Researcher: The target is the Phosphogluconate dehydrogenase NAD-binding putative C-terminal domain-containing protein from Agaricomycetes.

Target sequence: MSYAGLSKGITGLFITIILAAHANSPATSEALLQELNDSQPELLARIIRTVPAMIPKAYRWVGEMEEIAGFVGGGEGEIYQGMAKVFGRVEASVATGNDDVERLQEFVEAAKRRKGI

Starting minibinder: GPSPAEERRQEFFRRDYKEVSVKAEANPNPEVQRALARLREAFAQPYTPATVRLLDELAELLQ

Backbone model:
């Protein structure tokens, strides 16, 4: 339970910040990508691998994040209630075809271009 | 009856279960066969976090 919380929680943070940067402005999104590429290239590589792989799986991670929230407990458990909402947002985008999944995929493609892949 | 969202999750889970199970059946690795057996036993109870973890674990072994 604890490893899945760390691993999937990291992916949930990626989703959260990519979508938030996009909602803020194109310049914010570009600055995020540039900073990751310059300062955290291993995190950017992890985004490229894990965010696309997550998209078809997100629907089944909602309940798992809720379970982990109960395991962590207290106020800190709210982190994982938030993660359940994040994966629920991705699930809803897959089901309805709203733009969230497209935004994640565009960020990943831009990241691949920066890395030359 | 279940909500439309819950029905959709069940359908996606059955699809993913079938895909992963077919790949696992052909794999001679004993760890894969043990994980497949655990998943099949749990799948008698539908979509749950425990069954989801078993599906994810088996899928990882098949990579």
């Amino acid at each position: 339970m604890s490893y899945a919380g760390l691993s999937k929680g990291i992916t949930g943070l990626f989703i959260t910040i990519i979508l938030a940067a996009h909602a803020n402005s194109p310049a914010t999104s570009e600055a995020l990508l540039q900073e990751l590429n310059d300062s955290q290239p291993e995190l950017l590589a992890r985004i490229i691998r894990t965010v696309p792989a997550m998209i078809p799986k997100a629907y089944r991670w909602v309940g798992e994040m809720e379970e982990i929230a109960g395991f962590v407990g207290g106020g800190e458990g709210e982190i994982y209630q938030g993660m359940a909402k994040v994966f629920g947002r991705v699930e809803a985008s897959v089901a309805t075809g709203n733009d969230d999944v497209e935004r994640l995929q565009e960020f990943v493609e831009a990241a691949k271009r920066r890395k030359g892949i | 009856g279940p909500s439309p969202a819950e029905e959709r999750r069940q359908e996606f889970f059955r699809r993913d279960y079938k895909e992963v199970s077919v790949k696992a059946e052909a794999n001679p690795n004993p760890e894969v066969q043990r994980a497949l057996a655990r998943l099949r036993e749990a799948f008698a109870q539908p979509y749950t976090p425990a069954t989801v973890r078993l599906l994810d674990e088996l899928a990882e072994l098949l990579q």

Modeller: Every structure and outcome here is a computed prediction, with no binding measurements behind it.

Researcher: What happens with Phe12Leu and Ala59Asp in the binder?

Modeller: This variant is a better predicted binder and becomes the reference. In helix 1, Leu12 keeps phenylalanine's contact and backbone hydrogen bond with target Tyr59, which binder Phe13 now also lies against. In helix 3, Ala59 had no steady partner, whereas Asp59 forms a salt bridge with target Arg60. That charge pairing is a plausible source of the gain, though the substitutions are not separated.

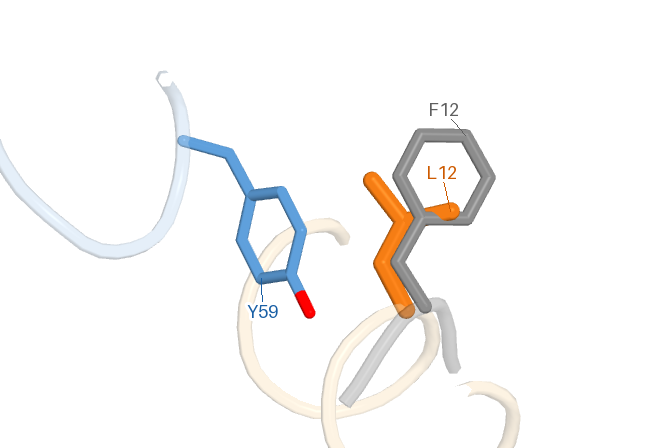
Phe12Leu beside target Tyr59, with the old side chain in gray, the new one in orange and target residues in blue. Here and below, any dashes link polar atoms that lie close in one sampled model; the description keeps to bonds found in a majority of the models.

Researcher: And Arg53Ile, in helix 3?

Modeller: It is predicted to be tolerated, with no gain, so the reference stands. Arginine's salt bridge to target Glu67 disappears, and isoleucine finds no lasting contact. Binder Arg9, Phe13 and Tyr47 also lose contacts, yet the salt bridge appears dispensable.

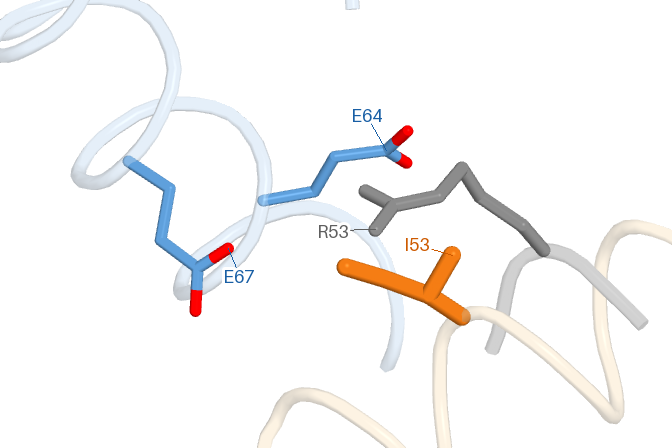
Arg53Ile with target Glu64 and Glu67.

Researcher: What about Asp16Met with Pro49His?

Modeller: The modelled interface deteriorates sharply, and the binder can no longer be placed reliably. Asp16, in helix 1, had a hydrogen bond to target Tyr59 and a salt bridge to target Arg60, polar work for which methionine is ill suited. Pro49, in helix 3, rested against target Glu67. I suspect the loss of aspartate, but either substitution could be responsible.

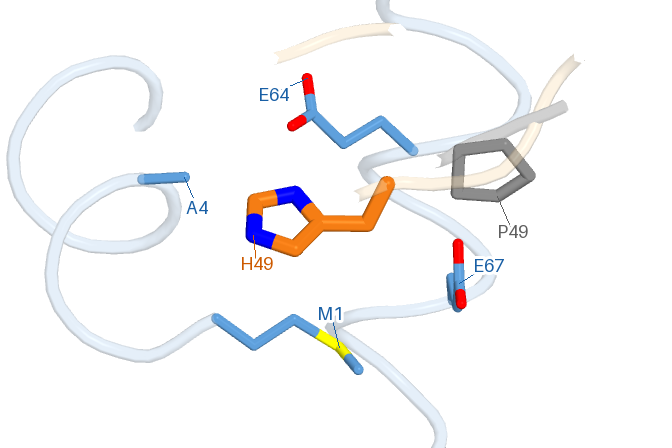
Pro49His with target Met1, Ala4, Glu64 and Glu67.

Researcher: How does Pro49Val fare alone?

Modeller: Predicted binding is about the same, and the reference keeps proline. Valine, also compact and nonpolar, preserves the contact with target Glu67 and reaches Glu64, while binder Phe13 loses its packing against target Tyr59. Proline is apparently not required here.

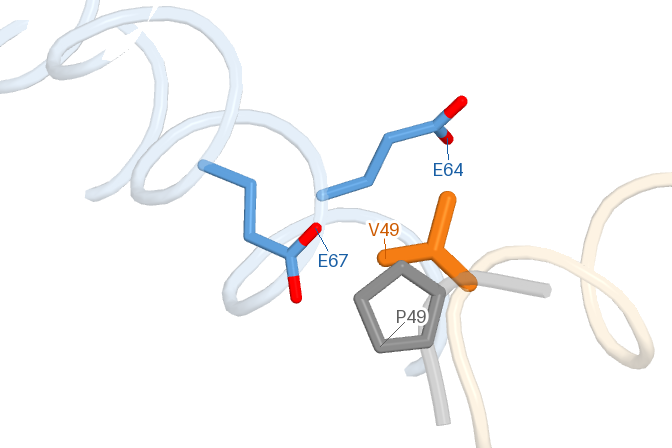
Pro49Val with target Glu64 and Glu67.

Researcher: Suppose we combine Arg9Tyr and Asp16Thr in helix 1.

Modeller: That gives a far poorer predicted binder, with no dependable bound arrangement. Arg9 lay against target Tyr59 and Val62 and paired with Glu91, while Asp16 bonded to target Tyr59 and Arg60. Both replacements are neutral, so neither can maintain a salt bridge. Their shares of the damage are unknown.

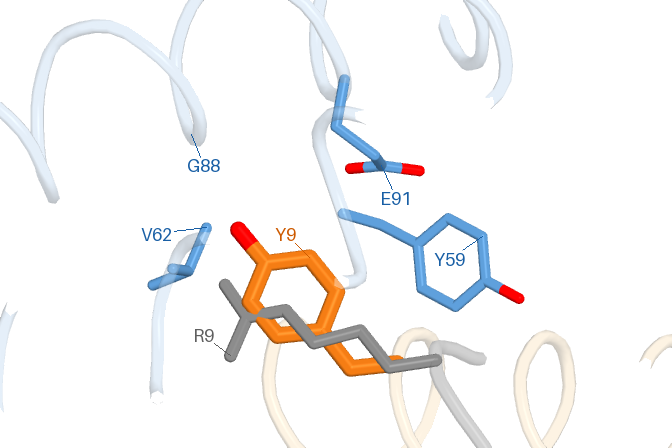
Arg9Tyr with target Tyr59, Val62, Gly88 and Glu91.

Researcher: What does Leu12Gly do?

Modeller: Predicted binding is weaker. The backbone hydrogen bond to target Tyr59 survives, but glycine has no side chain to cover the ring as leucine did, and binder Phe13 loses its packing there too. The missing nonpolar contact probably matters, and glycine also tends to destabilize helices.

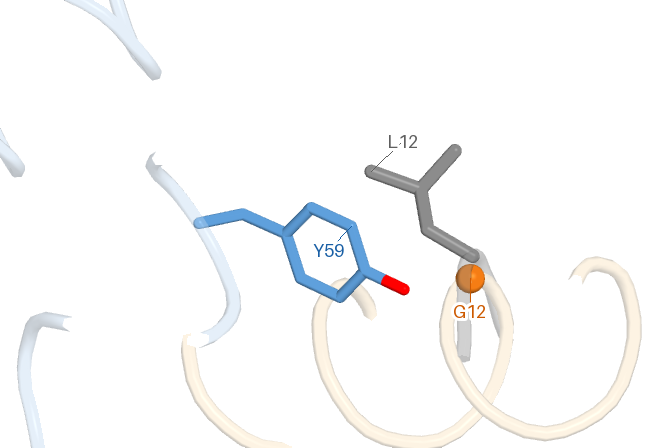
Leu12Gly beside target Tyr59.

Researcher: And Leu12Tyr at the same position?

Modeller: This is predicted to be tolerated without advantage, so leucine stays. Tyrosine retains both the packing and the backbone hydrogen bond with target Tyr59. Binder Arg8 gains a salt bridge to target Glu91, while Phe13 slips off the target's ring. An aromatic side chain can apparently supply the bulk that glycine lacks.

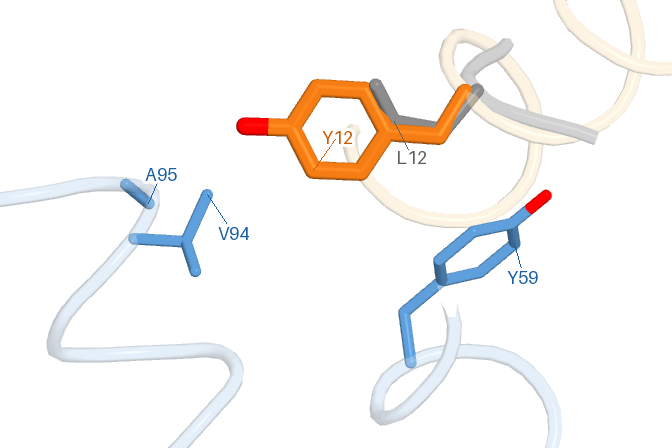
Leu12Tyr with target Tyr59, Val94 and Ala95.

Researcher: What is the effect of Asp59Lys?

Modeller: It is predicted to be severely damaging, leaving the binder's position uncertain. Aspartate formed a salt bridge with target Arg60, and target Lys57 is nearby. Lysine presumably replaces attraction to this positive patch with repulsion.

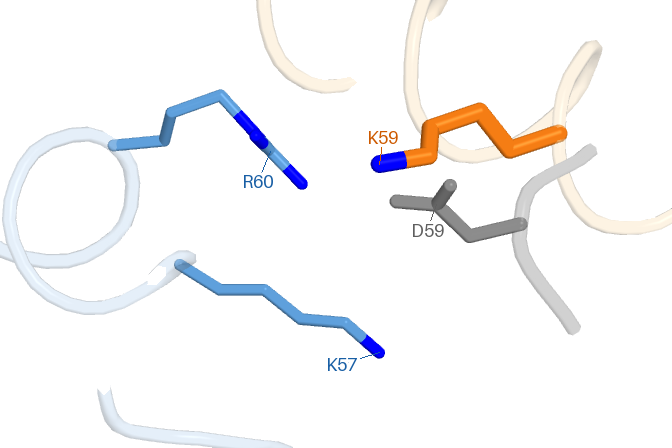
Asp59Lys with target Lys57 and Arg60.

Researcher: How about Val20Ile in helix 1 with Glu31Arg in helix 2?

Modeller: The modelled interface improves, and both pass into the reference. Val20 had no steady target contact, and the larger isoleucine just grazes target Arg60. Position 31 stays out of contact with either side chain. Binder Phe13 and Leu55 actually lose packing, against target Tyr59 and Arg60 respectively, so the contacts do not explain the gain or assign it to either substitution.

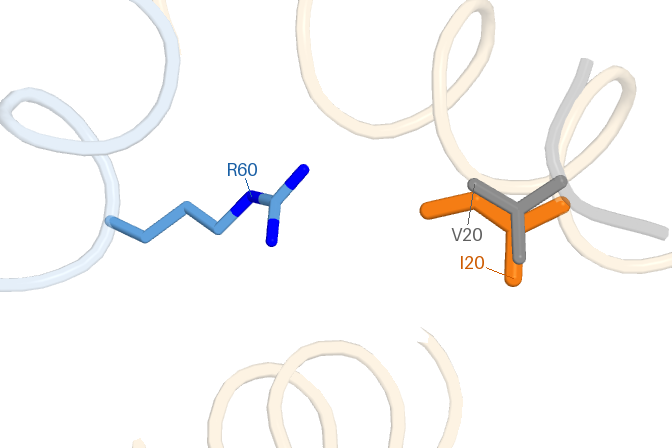
Val20Ile beside target Arg60.

Researcher: What follows from Arg9Thr and Tyr47Phe?

Modeller: The variant is a poorer predicted binder. Threonine hydrogen-bonds to target Glu91 but gives up arginine's salt bridge and its packing against target Tyr59, Val62 and Glu91. In a binder loop, Tyr47 only brushed target Tyr59 and Arg60, whereas phenylalanine settles against the tyrosine. The losses at position 9 seem the likelier cause, although they are not isolated.

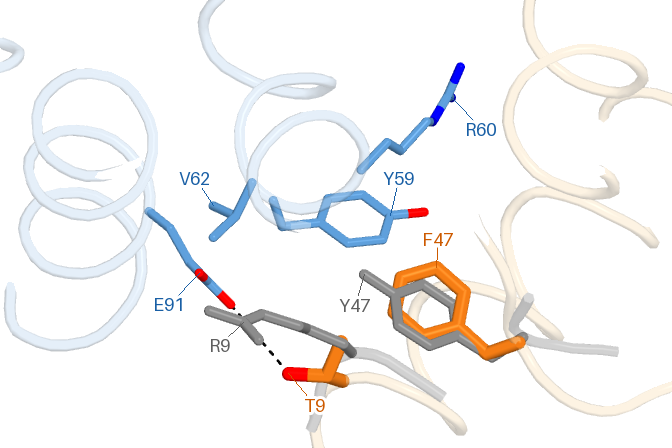
Arg9Thr and Tyr47Phe with target Tyr59, Arg60, Val62 and Glu91.

Researcher: And Arg9Met together with Leu12His?

Modeller: Predicted binding weakens. Methionine reproduces arginine's packing against target Tyr59, Val62 and Glu91, but not the salt bridge. Histidine meets target Tyr59 as leucine did, and binder Leu55 regains its packing against target Arg60. With so much contact preserved, the missing charge may be the cause, or the more polar side chain at position 12.

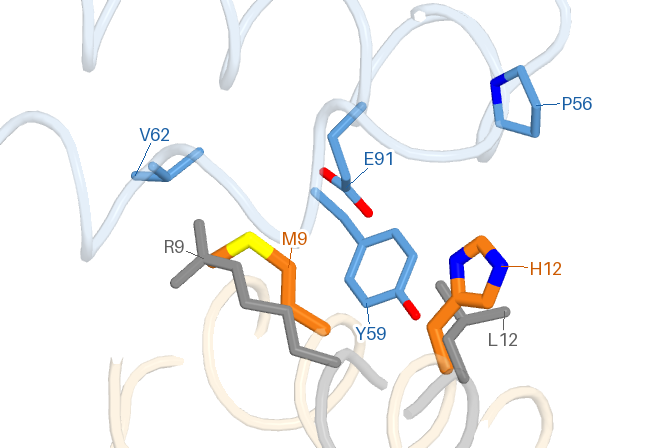
Arg9Met and Leu12His with target Pro56, Tyr59, Val62 and Glu91.

Researcher: What comes of Asp56Asn, in helix 3?

Modeller: It is predicted to be advantageous and joins the reference. Aspartate had salt bridges to target Lys8 and Arg60 and hydrogen-bonded to Trp61, but sat close to the negative Glu64. Neutral asparagine instead hydrogen-bonds to that glutamate and to Arg60, including its backbone. Elsewhere, binder Asp59 gains a salt bridge to target Lys57 and Phe13 a backbone hydrogen bond to target Tyr59, while Arg9 loses touch with target Val62. An amide both donates and accepts hydrogen bonds, so it probably suits this mixed-charge spot better than an acid does.

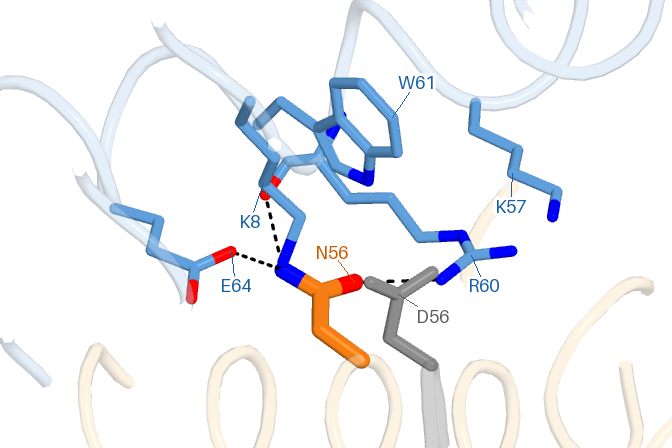
Asp56Asn with target Lys8, Lys57, Arg60, Trp61 and Glu64.

Researcher: Where do Arg8Tyr and Leu55Lys lead?

Modeller: Predicted binding is much weaker, and no convincing complex emerges. Arg8, in helix 1, rested against target Ala95, and Leu55, in helix 3, lightly touched target Arg60. Lysine could repel that arginine, or tyrosine could fit poorly by the alanine; this pair cannot distinguish the two.

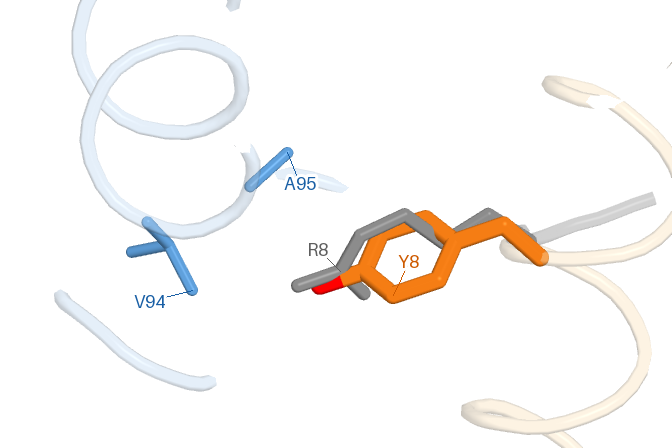
Arg8Tyr with target Val94 and Ala95.

Researcher: What about Leu12Phe with Asp59Val?

Modeller: The modelled interface deteriorates greatly, to the point that the binder has no trustworthy placement. Leu12 contacted and backbone-bonded to target Tyr59, as phenylalanine did in the starting design. That makes Asp59Val the stronger suspect, since valine cannot keep the salt bridges to target Lys57 and Arg60.

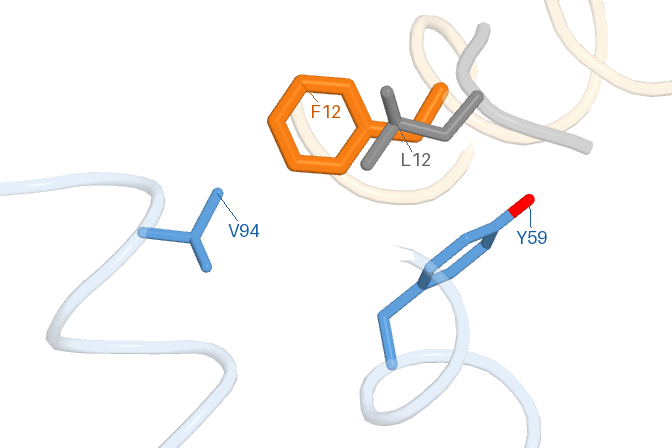
Leu12Phe with target Tyr59 and Val94.

Researcher: And Leu12Phe paired with Leu55Lys?

Modeller: This is also a far poorer predicted binder, whose bound position is unresolved. The replaced leucines met target Tyr59 and, marginally, Arg60. Both variants containing Lys55 fare badly, consistent with repulsion from the target's arginine. The same is true of both containing Leu12Phe, however, so neither substitution can be singled out.

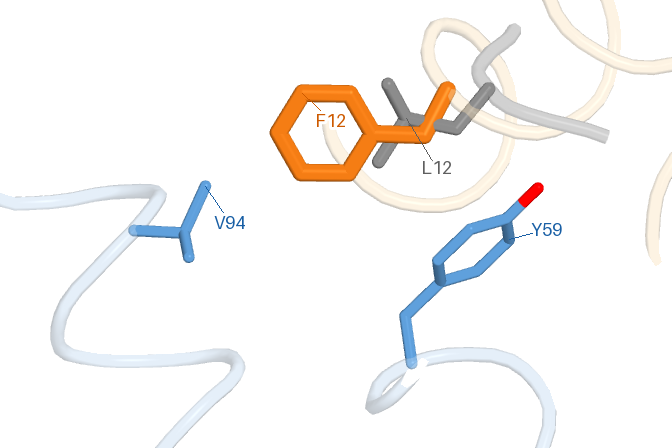
Leu12Phe beside target Tyr59 and Val94.

Researcher: What does Asp59Val do by itself?

Modeller: It is predicted to be highly damaging. Valine only skims target Lys57 and Arg60, where aspartate formed salt bridges. Binder Asp16 also loses packing against target Tyr59, and new contacts from binder Phe13 and Tyr47 do not compensate. This substitution could therefore account for the earlier result with Leu12Phe. Together with Asp59Lys, it suggests that the negative charge is what counts.

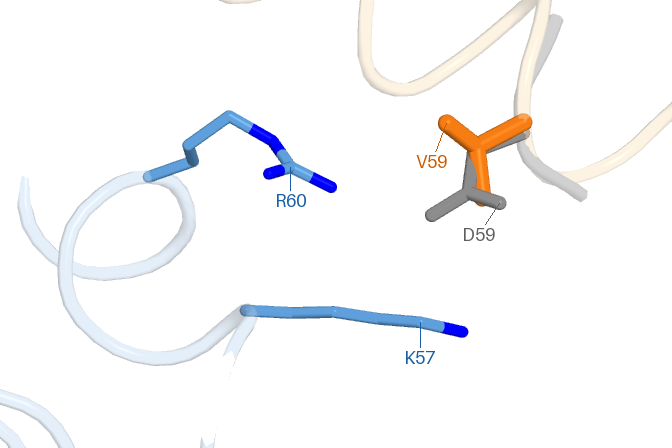
Asp59Val with target Lys57 and Arg60.

Researcher: How do Ile20Leu and Leu55Glu perform?

Modeller: Predicted binding is weaker. Leu20 grazes target Arg60 just as isoleucine did, while Glu55 turns a marginal contact with that arginine into close packing and a salt bridge. Binder Asn56 and Asp59 gain packing too, though Asp16 loses it against target Tyr59. The contacts do not readily explain the decline. Another acid might crowd the binder's Asp16 and Asp59 around the same arginine, but Leu20 could also contribute.

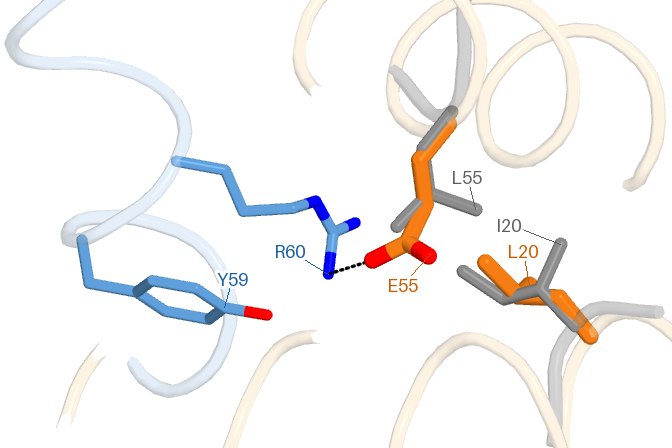
Leu55Glu and Ile20Leu with target Tyr59 and Arg60.

Researcher: What about Glu60Tyr, in helix 3?

Modeller: The modelled interface is about as good as before, and the reference keeps glutamate. That residue only brushed target Lys8 and Trp61, whereas tyrosine rests against target Tyr3. The new aromatic contact brings no evident benefit.

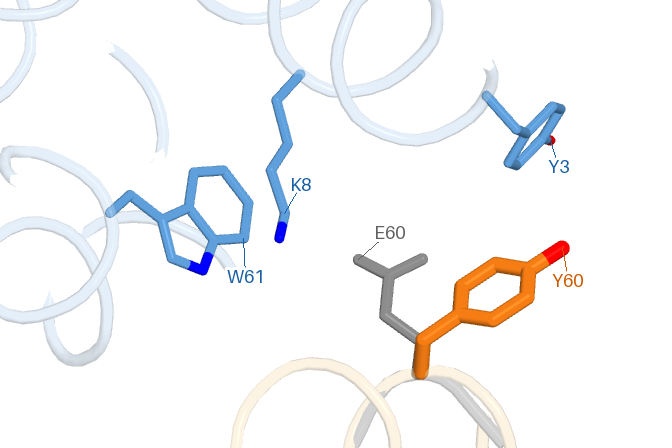
Glu60Tyr with target Tyr3, Lys8 and Trp61.

Researcher: And Gln45Gly, in a binder loop?

Modeller: Predicted binding is stronger, and the variant becomes the reference. Neither residue has a steady target contact, so the interface offers no direct explanation. Glycine may let the loop adopt a more comfortable backbone shape, but that is conjecture.

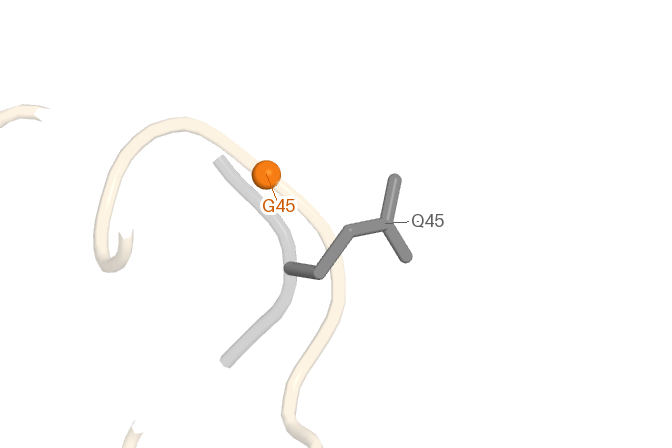
Gln45Gly, with no target residue close enough to be drawn.

Researcher: Which design is best overall?

Modeller: This last one, which carries Phe12Leu, Val20Ile, Glu31Arg, Gln45Gly, Asp56Asn and Ala59Asp. It is a far better predicted binder than the start, and its interface is modelled with confidence.

Final sequence: GPSPAEERRQELFRRDYKEISVKAEANPNPRVQRALARLREAFAGPYTPATVRLLNELDELLQ

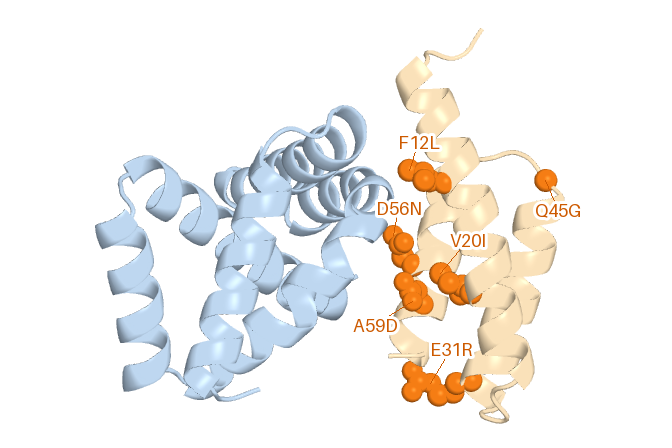
The whole final complex, with the target in pale blue, the binder in pale orange and side chains that differ from the start as orange spheres.

Researcher: So what does this target want from a binder?

Modeller: The predictions favor a binder whose helices 1 and 3 meet around target Tyr59 and Arg60. The clearest preferences are an acid at binder position 59, pairing with target Lys57 and Arg60, and a neutral amide at 56, hydrogen-bonding to target Arg60 and Glu64. Position 12 favors enough bulk to cover target Tyr59, with leucine and tyrosine performing similarly.

They also favor keeping binder Arg9 opposite target Glu91, Asp16 bonded to target Tyr59 and Arg60, and Leu55 beside that arginine, although these are only replaced in combinations. Binder positions 49, 53 and 60 each accept an alternative. Ile20 with Arg31, and Gly45, are favored for reasons the contacts leave open.

The predictions argue against lysine or valine at 59, glycine at 12, an acid facing target Glu64 from 56 and, less certainly, either charge at 55. An added salt bridge is no guarantee of stronger predicted binding, since its value appears to depend on the charges around it.